Editing a nanobody against ribosome-binding factor A

The binder covers one face of a helix on ribosome-binding factor A from Exiguobacterium, together with a neighboring patch of β-strands. Structures and outcomes here are all computed, so every statement about binding is a prediction, with no measurement behind it.

Target sequence: MSVRSNRVAEQVRKEITQMLIKDVNDPRVKAVTVTGVEVTGDLQQATIFYSVLGDETVREEARVGLEKSKGFMRKEIGSRIRLRKTPELLFEIDTSVEYGSRIDELLRNLNKD

Starting nanobody: DVQLVESGGGLVQPGGSLRLSCAASGRTFSNSFMGWFRQAPGKEREFVVAISYFGTTHDAVSLEGRFTISRDNAKNTVYLQINSLRPEDTAVYYCASIGPVVSDSDSIEGLYAYWGQGTLVTVSS

A model of the two together, with the target as the first chain:
């Protein structure tokens, strides 16, 4: 943990979000929303957490699209953020919004009764 | 494999406070949506509160805000602060984590795949 790694994570989050909207043309990533980024203290890895609206097919397509676009996005991060070493990009799905919504729904049903 | 170990239970007086801890090992981000449950003697296990990796909380309304969940991701630890303890809070408290596969369940407990052994909280009457 460091102030520097947190600052880099914020920058990576911004740039990846922009690229997914503007620069990555693969239609499989259109359903992706970035929910957070963590960067290791040595700045060698950036994990991009994302959510996908859709079923398992849509999620797998998003995963594949992100993996195929990873090289392009890493190159752009290196150009845009100006780091000595560009971190490797890892993508990990974040299902917490779905689980949280399901819990809230189930709690509402209990309170009705 | 995910392993969860609760600690911090004990005997407390009504009106007191207690902080429970849940130390986790083997967790990945996908199974980091954590929750606390409790089971009073002779009762079914019930949901208390949950927290996402990034800190969003979900709590049972009937508990009147007396239960606060928090987490320290660097230590892989989740906490439950229990305030204004009442005799009816006497229960075994369980820490739980979702699994890597999305569960199709119509109960909150059914969403969770990994469970600790529990820690006993006894509130004297």
């Amino acid at each position: 943990m460091s102030v520097r790694s947190n600052r880099v994570a914020e920058q990576v989050r911004k740039e990846i979000t922009q690229m997914l909207i503007k620069d990555v043309n693969d239609p499989r990533v259109k359903a992706v929303t970035v929910t957070g980024v963590e960067v290791t203290g040595d700045l060698q890895q950036a994990t991009i957490f994302y959510s996908v609206l859709g079923d398992e097919t849509v999620r797998e397509e998003a995963r594949v699209g992100l993996e195929k676009s990873k090289g392009f996005m890493r190159k752009e991060i290196g150009s845009r953020i100006r780091l000595r070493k560009t971190p490797e990009l890892l993508f990990e799905i974040d299902t917490s919004v779905e689980y949280g919504s399901r819990i809230d729904e189930l709690l509402r049903n209990l309170n009705k009764d | 494999d995910v392993q969860l170990v609760e600690s911090g239970g004990g005997l407390v007086q009504p009106g007191g406070s207690l902080r429970l801890s849940c130390a986790a090992s083997g967790r990945t981000f996908s199974n980091s949506f954590m929750g606390w449950f409790r089971q009073a003697p002779g009762k079914e296990r019930e949901f208390v509160v949950a927290i996402s990796y990034f800190g969003t909380t979900h709590d049972a309304v009937s508990l009147e805000g007396r239960f606060t969940i928090s987490r320290d991701n660097a230590k892989n630890t989740v906490y439950l602060q229990i305030n204004s303890l009442r005799p009816e809070d006497t229960a075994v408290y369980y820490c739980a984590s979702i699994g890597p596969v999305v569960s199709d369940s119509d109960s909150i407990e059914g969403l969770y795949a990994y469970w600790g052994q529990g820690t006993l909280v006894t509130v004297s009457s």

Numbering is sequential along each chain, with no antibody scheme. On the target's strands, binder F29 and F54 flank F49, and binder Y53 hydrogen-bonds to E38. Along the target's helix, from S96 to L107, lie binder F33, F47, H58 and much of CDR3. Each round edits the binder and is compared with the current lead, initially this starting design.

Q: Would S105→K, in CDR3, help or hurt the predicted interaction with the target?

A: Hurt. Binder S105 hydrogen-bonds to target R102 through its backbone, while the lysine variant has no reliable pose. A positive charge beside arginine may be unwelcome, though the backbone contact alone does not explain the drop. The lead stays.

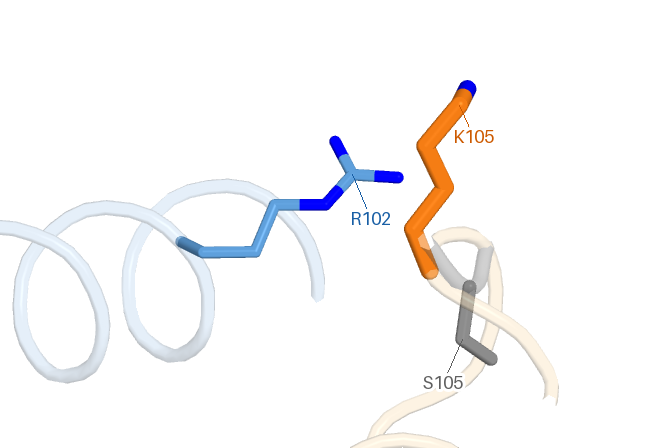
S105→K laid onto the earlier pose near target R102, with the old side chain gray, the new one orange and target residues blue. In every panel, a dashed line is a polar contact in that particular model; the text follows the consensus of the predictions, so the two can differ.

Q: What do F54→L, V102→S and Y112→L together do to predicted affinity?

A: They lower it sharply. In the current lead, CDR2's F54 rests on target G36 and F49, while in CDR3, V102 meets target T95 and Y99, and Y112 grazes I103. The variant cannot be placed confidently and is dropped. Each edit trims nonpolar surface, but their effects cannot be separated.

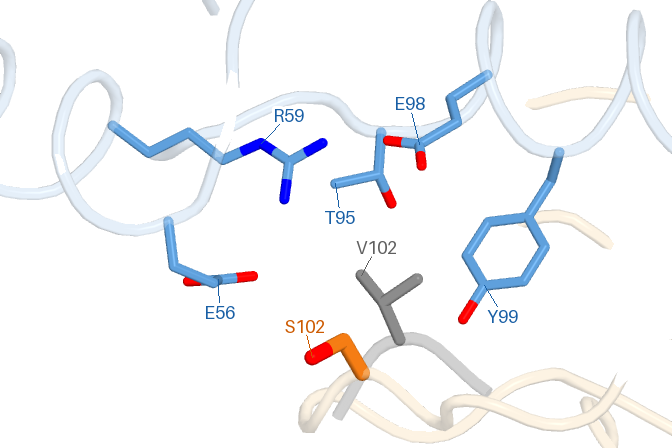
V102→S laid onto the earlier pose, with target E56, R59, T95, E98 and Y99.

Q: Should I expect F29→H, S105→D and D106→S to leave binding intact, or change it?

A: Expect a change for the worse. CDR1's F29 lies against target F49, E92 and D94, S105 bonds to target R102, and D106 brushes R102 and L106. Moving the negative charge along CDR3 while making position 29 more polar leaves no dependable pose, and no single edit can be blamed. The lead is unchanged.

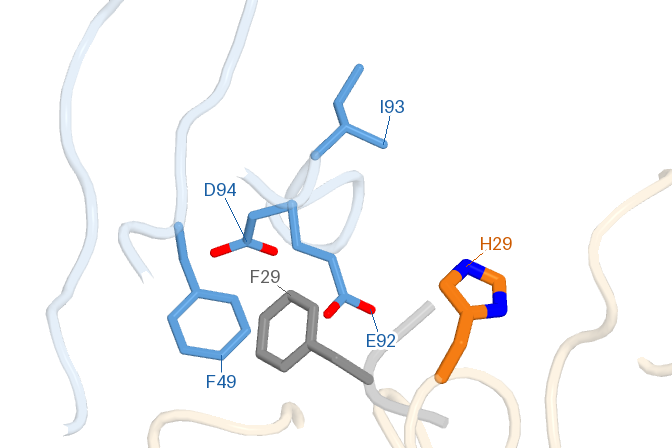
F29→H laid onto the earlier pose, with target F49, E92, I93 and D94.

Q: Can I order F29→Y without worrying about losing predicted binding?

A: No, binding likely drops. The edit only adds a hydroxyl to the ring touching target F49, E92 and D94, yet the pose becomes uncertain. Perhaps this spot has little room for extra bulk or polarity. F29 stays.

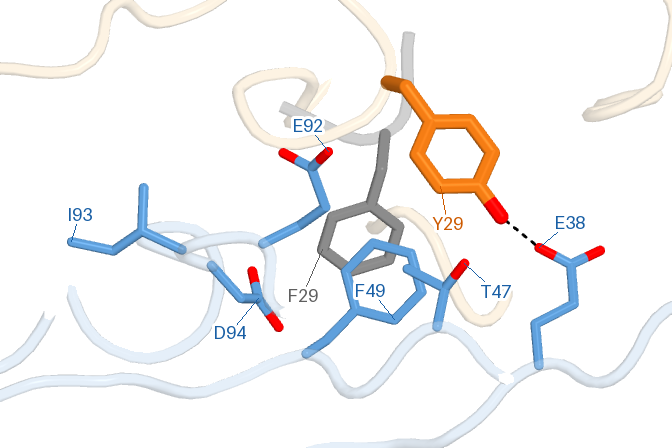
F29→Y with target E38, T47, F49, E92, I93 and D94.

Q: Could you tell me whether the F54→I variant is predicted to bind more tightly or more loosely than the current lead?

A: More loosely. Isoleucine is still hydrophobic, but gives no convincing complex. Target G36 has no side chain, so a flat ring can plausibly lie over it and against F49 in a way that a branched chain cannot. F54 is kept.

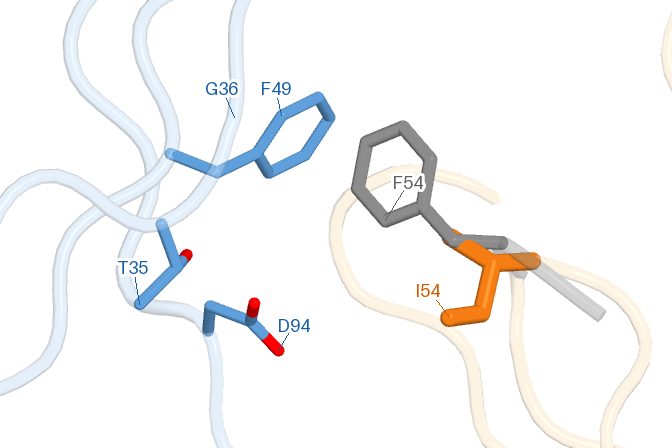
F54→I with target T35, G36, F49 and D94.

Q: Is predicted binding impaired by Y53→R, in CDR2?

A: Yes, impaired. Binder Y53 both leans on target E38 and hydrogen-bonds to it. Arginine could in principle pair with that glutamate, but no trustworthy pose emerges, suggesting that a ring's shape matters more here than opposite charge. The edit is discarded.

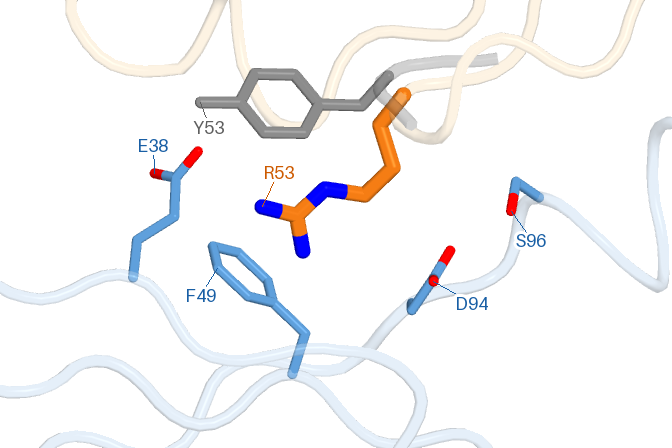
Y53→R laid onto the earlier pose, with target E38, F49, D94 and S96.

Q: Would F29→W, A50→F and L111→K help or hurt the modelled interaction?

A: Hurt, badly. F29 sits by target F49, CDR2's A50 just reaches target I103, and CDR3's L111 nestles against target Y99 and R102. The variant has no settled placement. Crowding by the larger rings or a charge near R102 could be responsible, and none of the edits is kept.

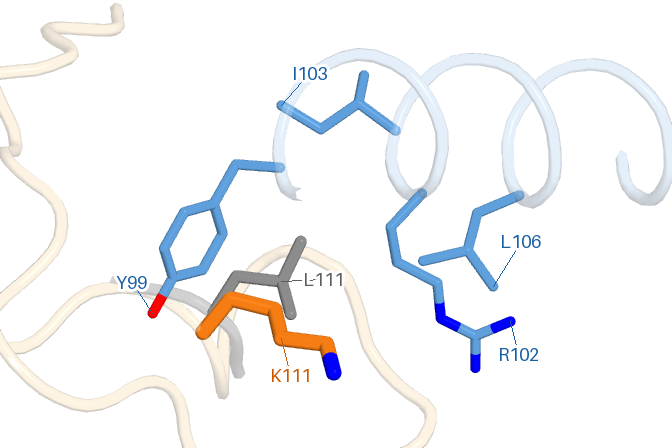
L111→K laid onto the earlier pose, with target Y99, R102, I103 and L106.

Q: What do F33→L, Y53→H and L111→Y do to predicted affinity?

A: They raise it. In CDR1, L33 covers the same target residues as phenylalanine: S96, Y99, G100 and I103. H53 keeps the packing and hydrogen bond with target E38 and adds a backbone hydrogen bond to S96. Y111 retains target Y99 and R102 and reaches L106.

Elsewhere, binder N31 gains packing on target F49 and D94 and a backbone bond to T95, while binder S103 and S105 lose their backbone bonds to Y99 and R102. Smaller side chains at 33 and 53 may let CDR1 and CDR2 settle closer, but the credit belongs to the set. This variant becomes the current lead.

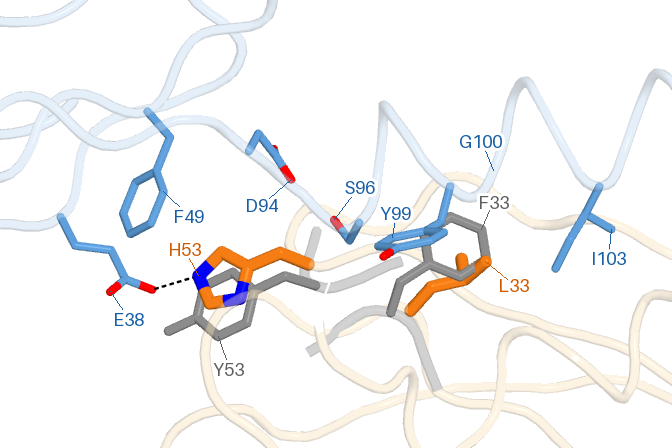
F33→L and Y53→H with target E38, F49, D94, S96, Y99, G100 and I103.

Q: Should I expect H58→L, in CDR2, to leave binding intact, or change it?

A: Expect it to get much worse. Binder H58 lies against target G100 and D104 and hydrogen-bonds to D104. Leucine's side chain cannot make that bond, a likely reason that no firm pose survives. H58 stays.

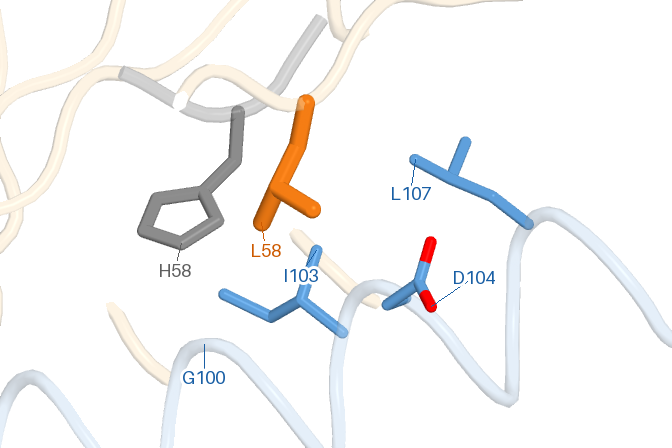
H58→L with target G100, I103, D104 and L107.

Q: Can I order N31→H, L33→R and H53→Y without worrying about predicted binding?

A: No, it likely falls steeply. N31 hydrogen-bonds to the backbone of target I93 and T95, L33 fits against the target helix, and H53 links target E38 and S96. All three side chains grow, and the complex can no longer be modelled confidently. Crowding is plausible, but cannot be pinned on one position. The lead holds.

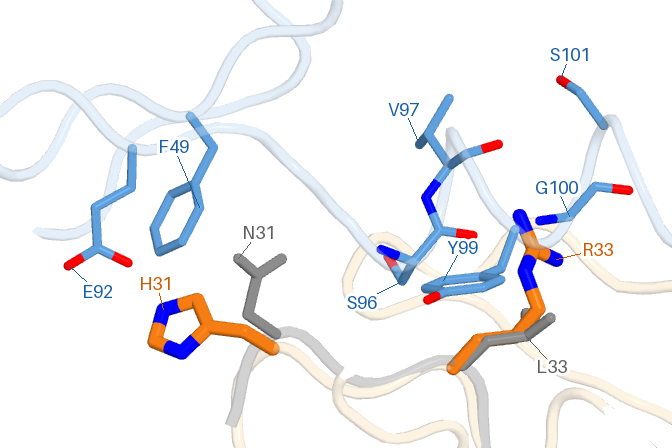
N31→H and L33→R laid onto the earlier pose, with target F49, E92, S96, V97, Y99, G100 and S101.

Q: Is the Y111→V variant predicted to bind more tightly or more loosely than the current lead?

A: More tightly. Tyrosine spans target Y99, R102 and L106, whereas valine sits on Y99 and I103. Binder S105 regains its backbone bond to target R102, and binder D106 forms a salt bridge with that arginine, although binder L33 and Y112 lose their packing on I103. The compact side chain seems to fill the hydrophobic spot while freeing R102 for polar partners. V111 joins the current lead.

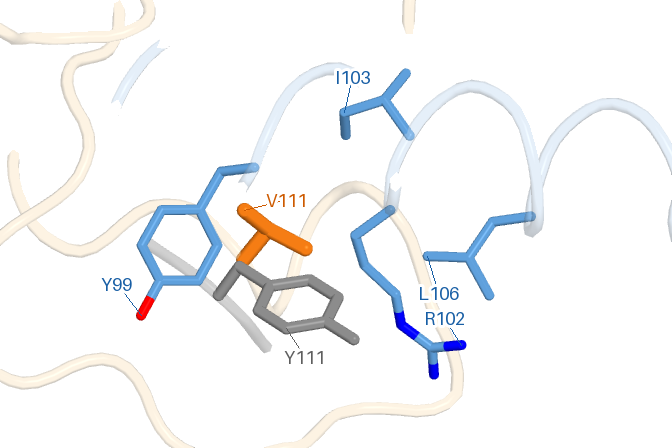
Y111→V with target Y99, R102, I103 and L106.

Q: Is predicted binding impaired by D59→I, S105→Y and S107→W?

A: Yes, severely, and the pose shifts. Binder D59, in CDR2, and S107, in CDR3, only skim target L107 and L106 respectively, and S105 bonds to R102. Afterwards, I59 and Y105 have no consistent partner, and W107 lands on target E56. Binder P100 and V111 pick up target Y99 and L106, but D106 loses its salt bridge and I108 leaves target I103 and L107. The added bulk seems to trade away more useful contacts, and the set is dropped.

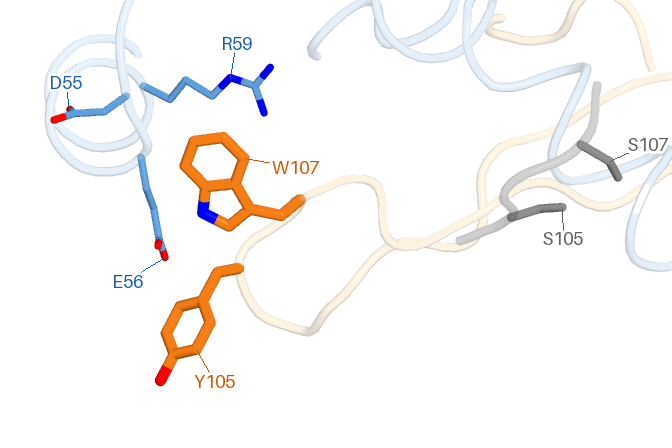
S107→W and S105→Y, with the old binder laid onto the new pose, near target D55, E56 and R59.

Q: Would H58→K help or hurt the predicted interaction?

A: Hurt, by a wide margin. In the current lead, H58 hydrogen-bonds to both target D104 and the backbone of G100. Lysine offers D104 an opposite charge, yet yields no credible pose. With the leucine result, this suggests a need for a compact ring with well-placed polar atoms. Histidine remains.

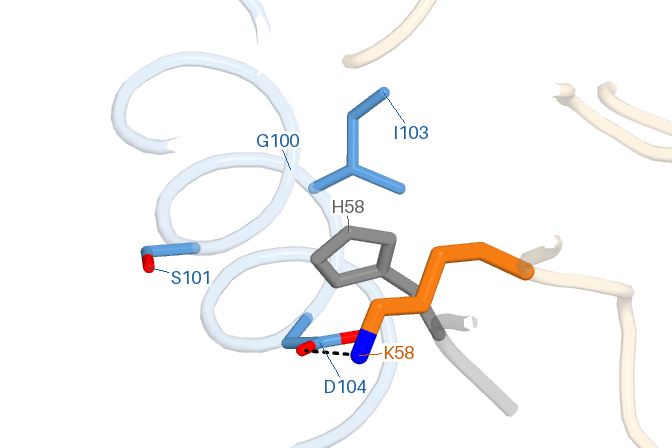
H58→K with target G100, S101, I103 and D104.

Q: What do N31→R, F54→V and V102→Y do to predicted affinity?

A: They cut it heavily. N31 bonds to the target backbone, F54 now covers target T35 through E38 as well as F49, and V102 touches target Y99. The variant's placement is unresolved, and it is set aside. Losing the ring at 54 fits the isoleucine result, though the other edits may contribute.

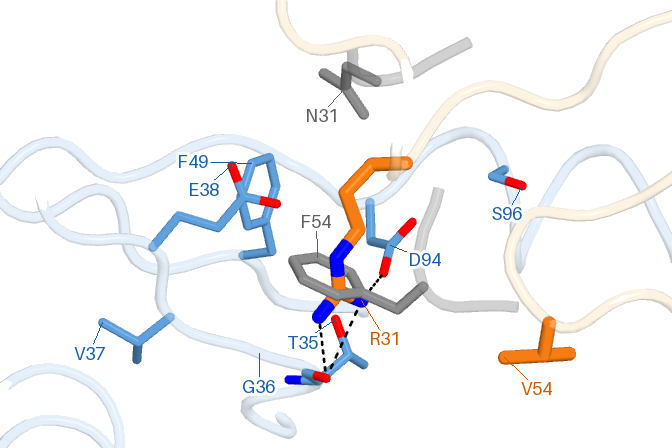
N31→R and F54→V with target T35, G36, V37, E38, F49, D94 and S96.

Q: Should I expect S52→N, in CDR2, to leave binding intact, or change it?

A: Expect a large change for the worse. Binder S52 sits against target S96, and asparagine leaves the pose in doubt. Both side chains are polar, so lack of room is the likelier cause. Serine is retained.

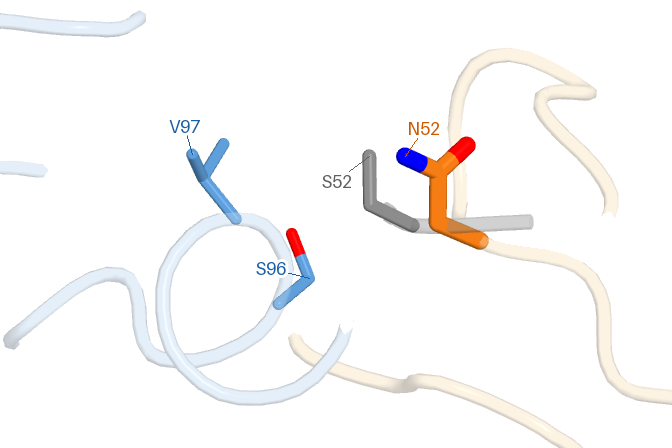
S52→N with target S96 and V97.

Q: Can I order N31→D, S105→P and Y112→N without worrying about predicted binding?

A: No, it likely drops a long way, and no clear pose forms. Aspartate lacks the amide hydrogens that N31 can donate to the backbone of target I93 and T95. Proline constrains the backbone where S105 bonds to target R102, and Y112→N removes a ring that grazes target I103. Any of these could matter, and none is carried forward.

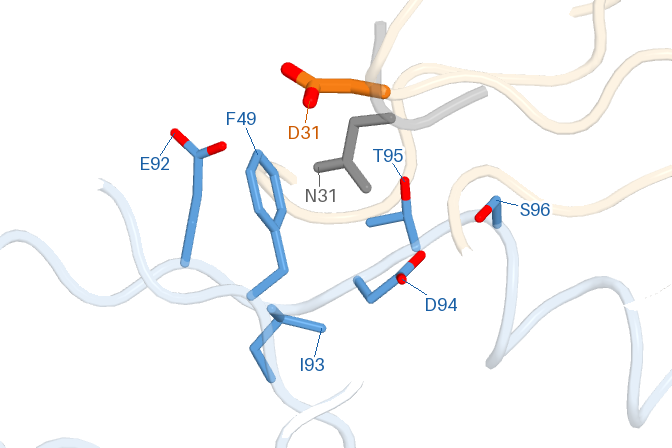
N31→D laid onto the earlier pose, with target F49, E92, I93, D94, T95 and S96.

Q: Is the variant with L33→P, S52→N and H58→K predicted to bind more tightly or more loosely than the current lead?

A: Far more loosely, with no reliable pose. L33 covers target S96, Y99 and G100, S52 meets S96, and H58 bonds to G100 and D104. The edits at 52 and 58 are each strongly unfavorable alone, so this round says little about proline at 33. The lead stands.

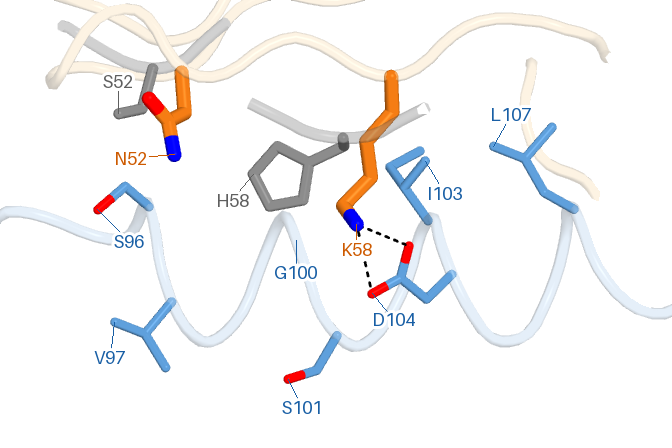
H58→K and S52→N with target S96, V97, G100, S101, I103, D104 and L107.

Q: Is predicted binding impaired by F54→K?

A: Yes, greatly. A flexible, charged chain replaces the ring spread over target T35 through E38 and F49, and the binder cannot be placed with confidence. As with isoleucine, the loss of a flat aromatic face is a reasonable explanation. F54 stays.

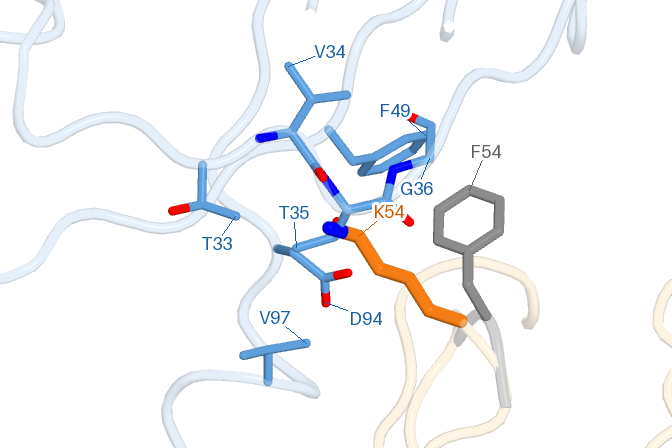
F54→K laid onto the earlier pose, with target T33, V34, T35, G36, F49, D94 and V97.

The best design overall carries F33→L, Y53→H and L111→V, the last reached by way of tyrosine. It is predicted to bind far better than the start, with moderate confidence in the modelled interface.

Final nanobody: DVQLVESGGGLVQPGGSLRLSCAASGRTFSNSLMGWFRQAPGKEREFVVAISHFGTTHDAVSLEGRFTISRDNAKNTVYLQINSLRPEDTAVYYCASIGPVVSDSDSIEGVYAYWGQGTLVTVSS

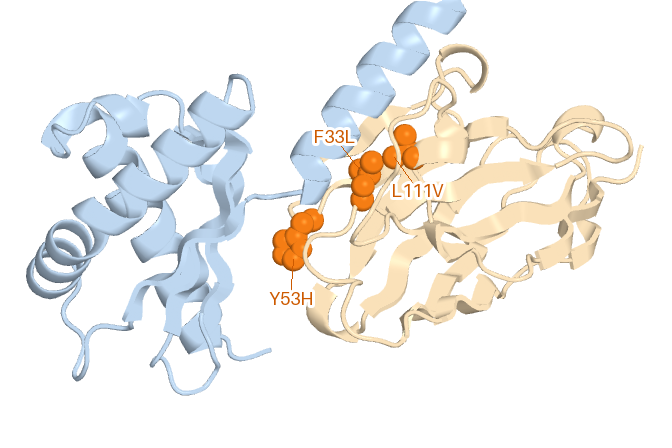
The whole final complex, with the target pale blue, the binder pale orange and side chains that differ from the start as orange spheres.

On the target's strands, the predictions favor phenylalanine at binder position 54, over G36 and F49, and a ring at 53 that can hydrogen-bond to E38. Where the target helix begins, they favor a small serine at 52 and retain asparagine at 31, which bonds to the I93 and T95 backbone. The evidence for N31, and for H53 and L33, comes only from combined edits.

Along the helix, they favor histidine at binder position 58 for target G100 and D104. Hydrophobic binder residues L33, F47, I98, V102, I108 and a compact V111 cover the stripe formed by target Y99, I103, L106 and L107, although F47, I98 and I108 are untested. Target R102 pairs with the backbone of binder S105 and the acidic D106.

The predictions argue against branched or charged replacements at binder position 54, leucine or lysine at 58, a larger residue at 52, tyrosine at 29, and long positive side chains at 53 or 105. On this surface they favor close fit and well-placed hydrogen bonds over added bulk or charge matching alone.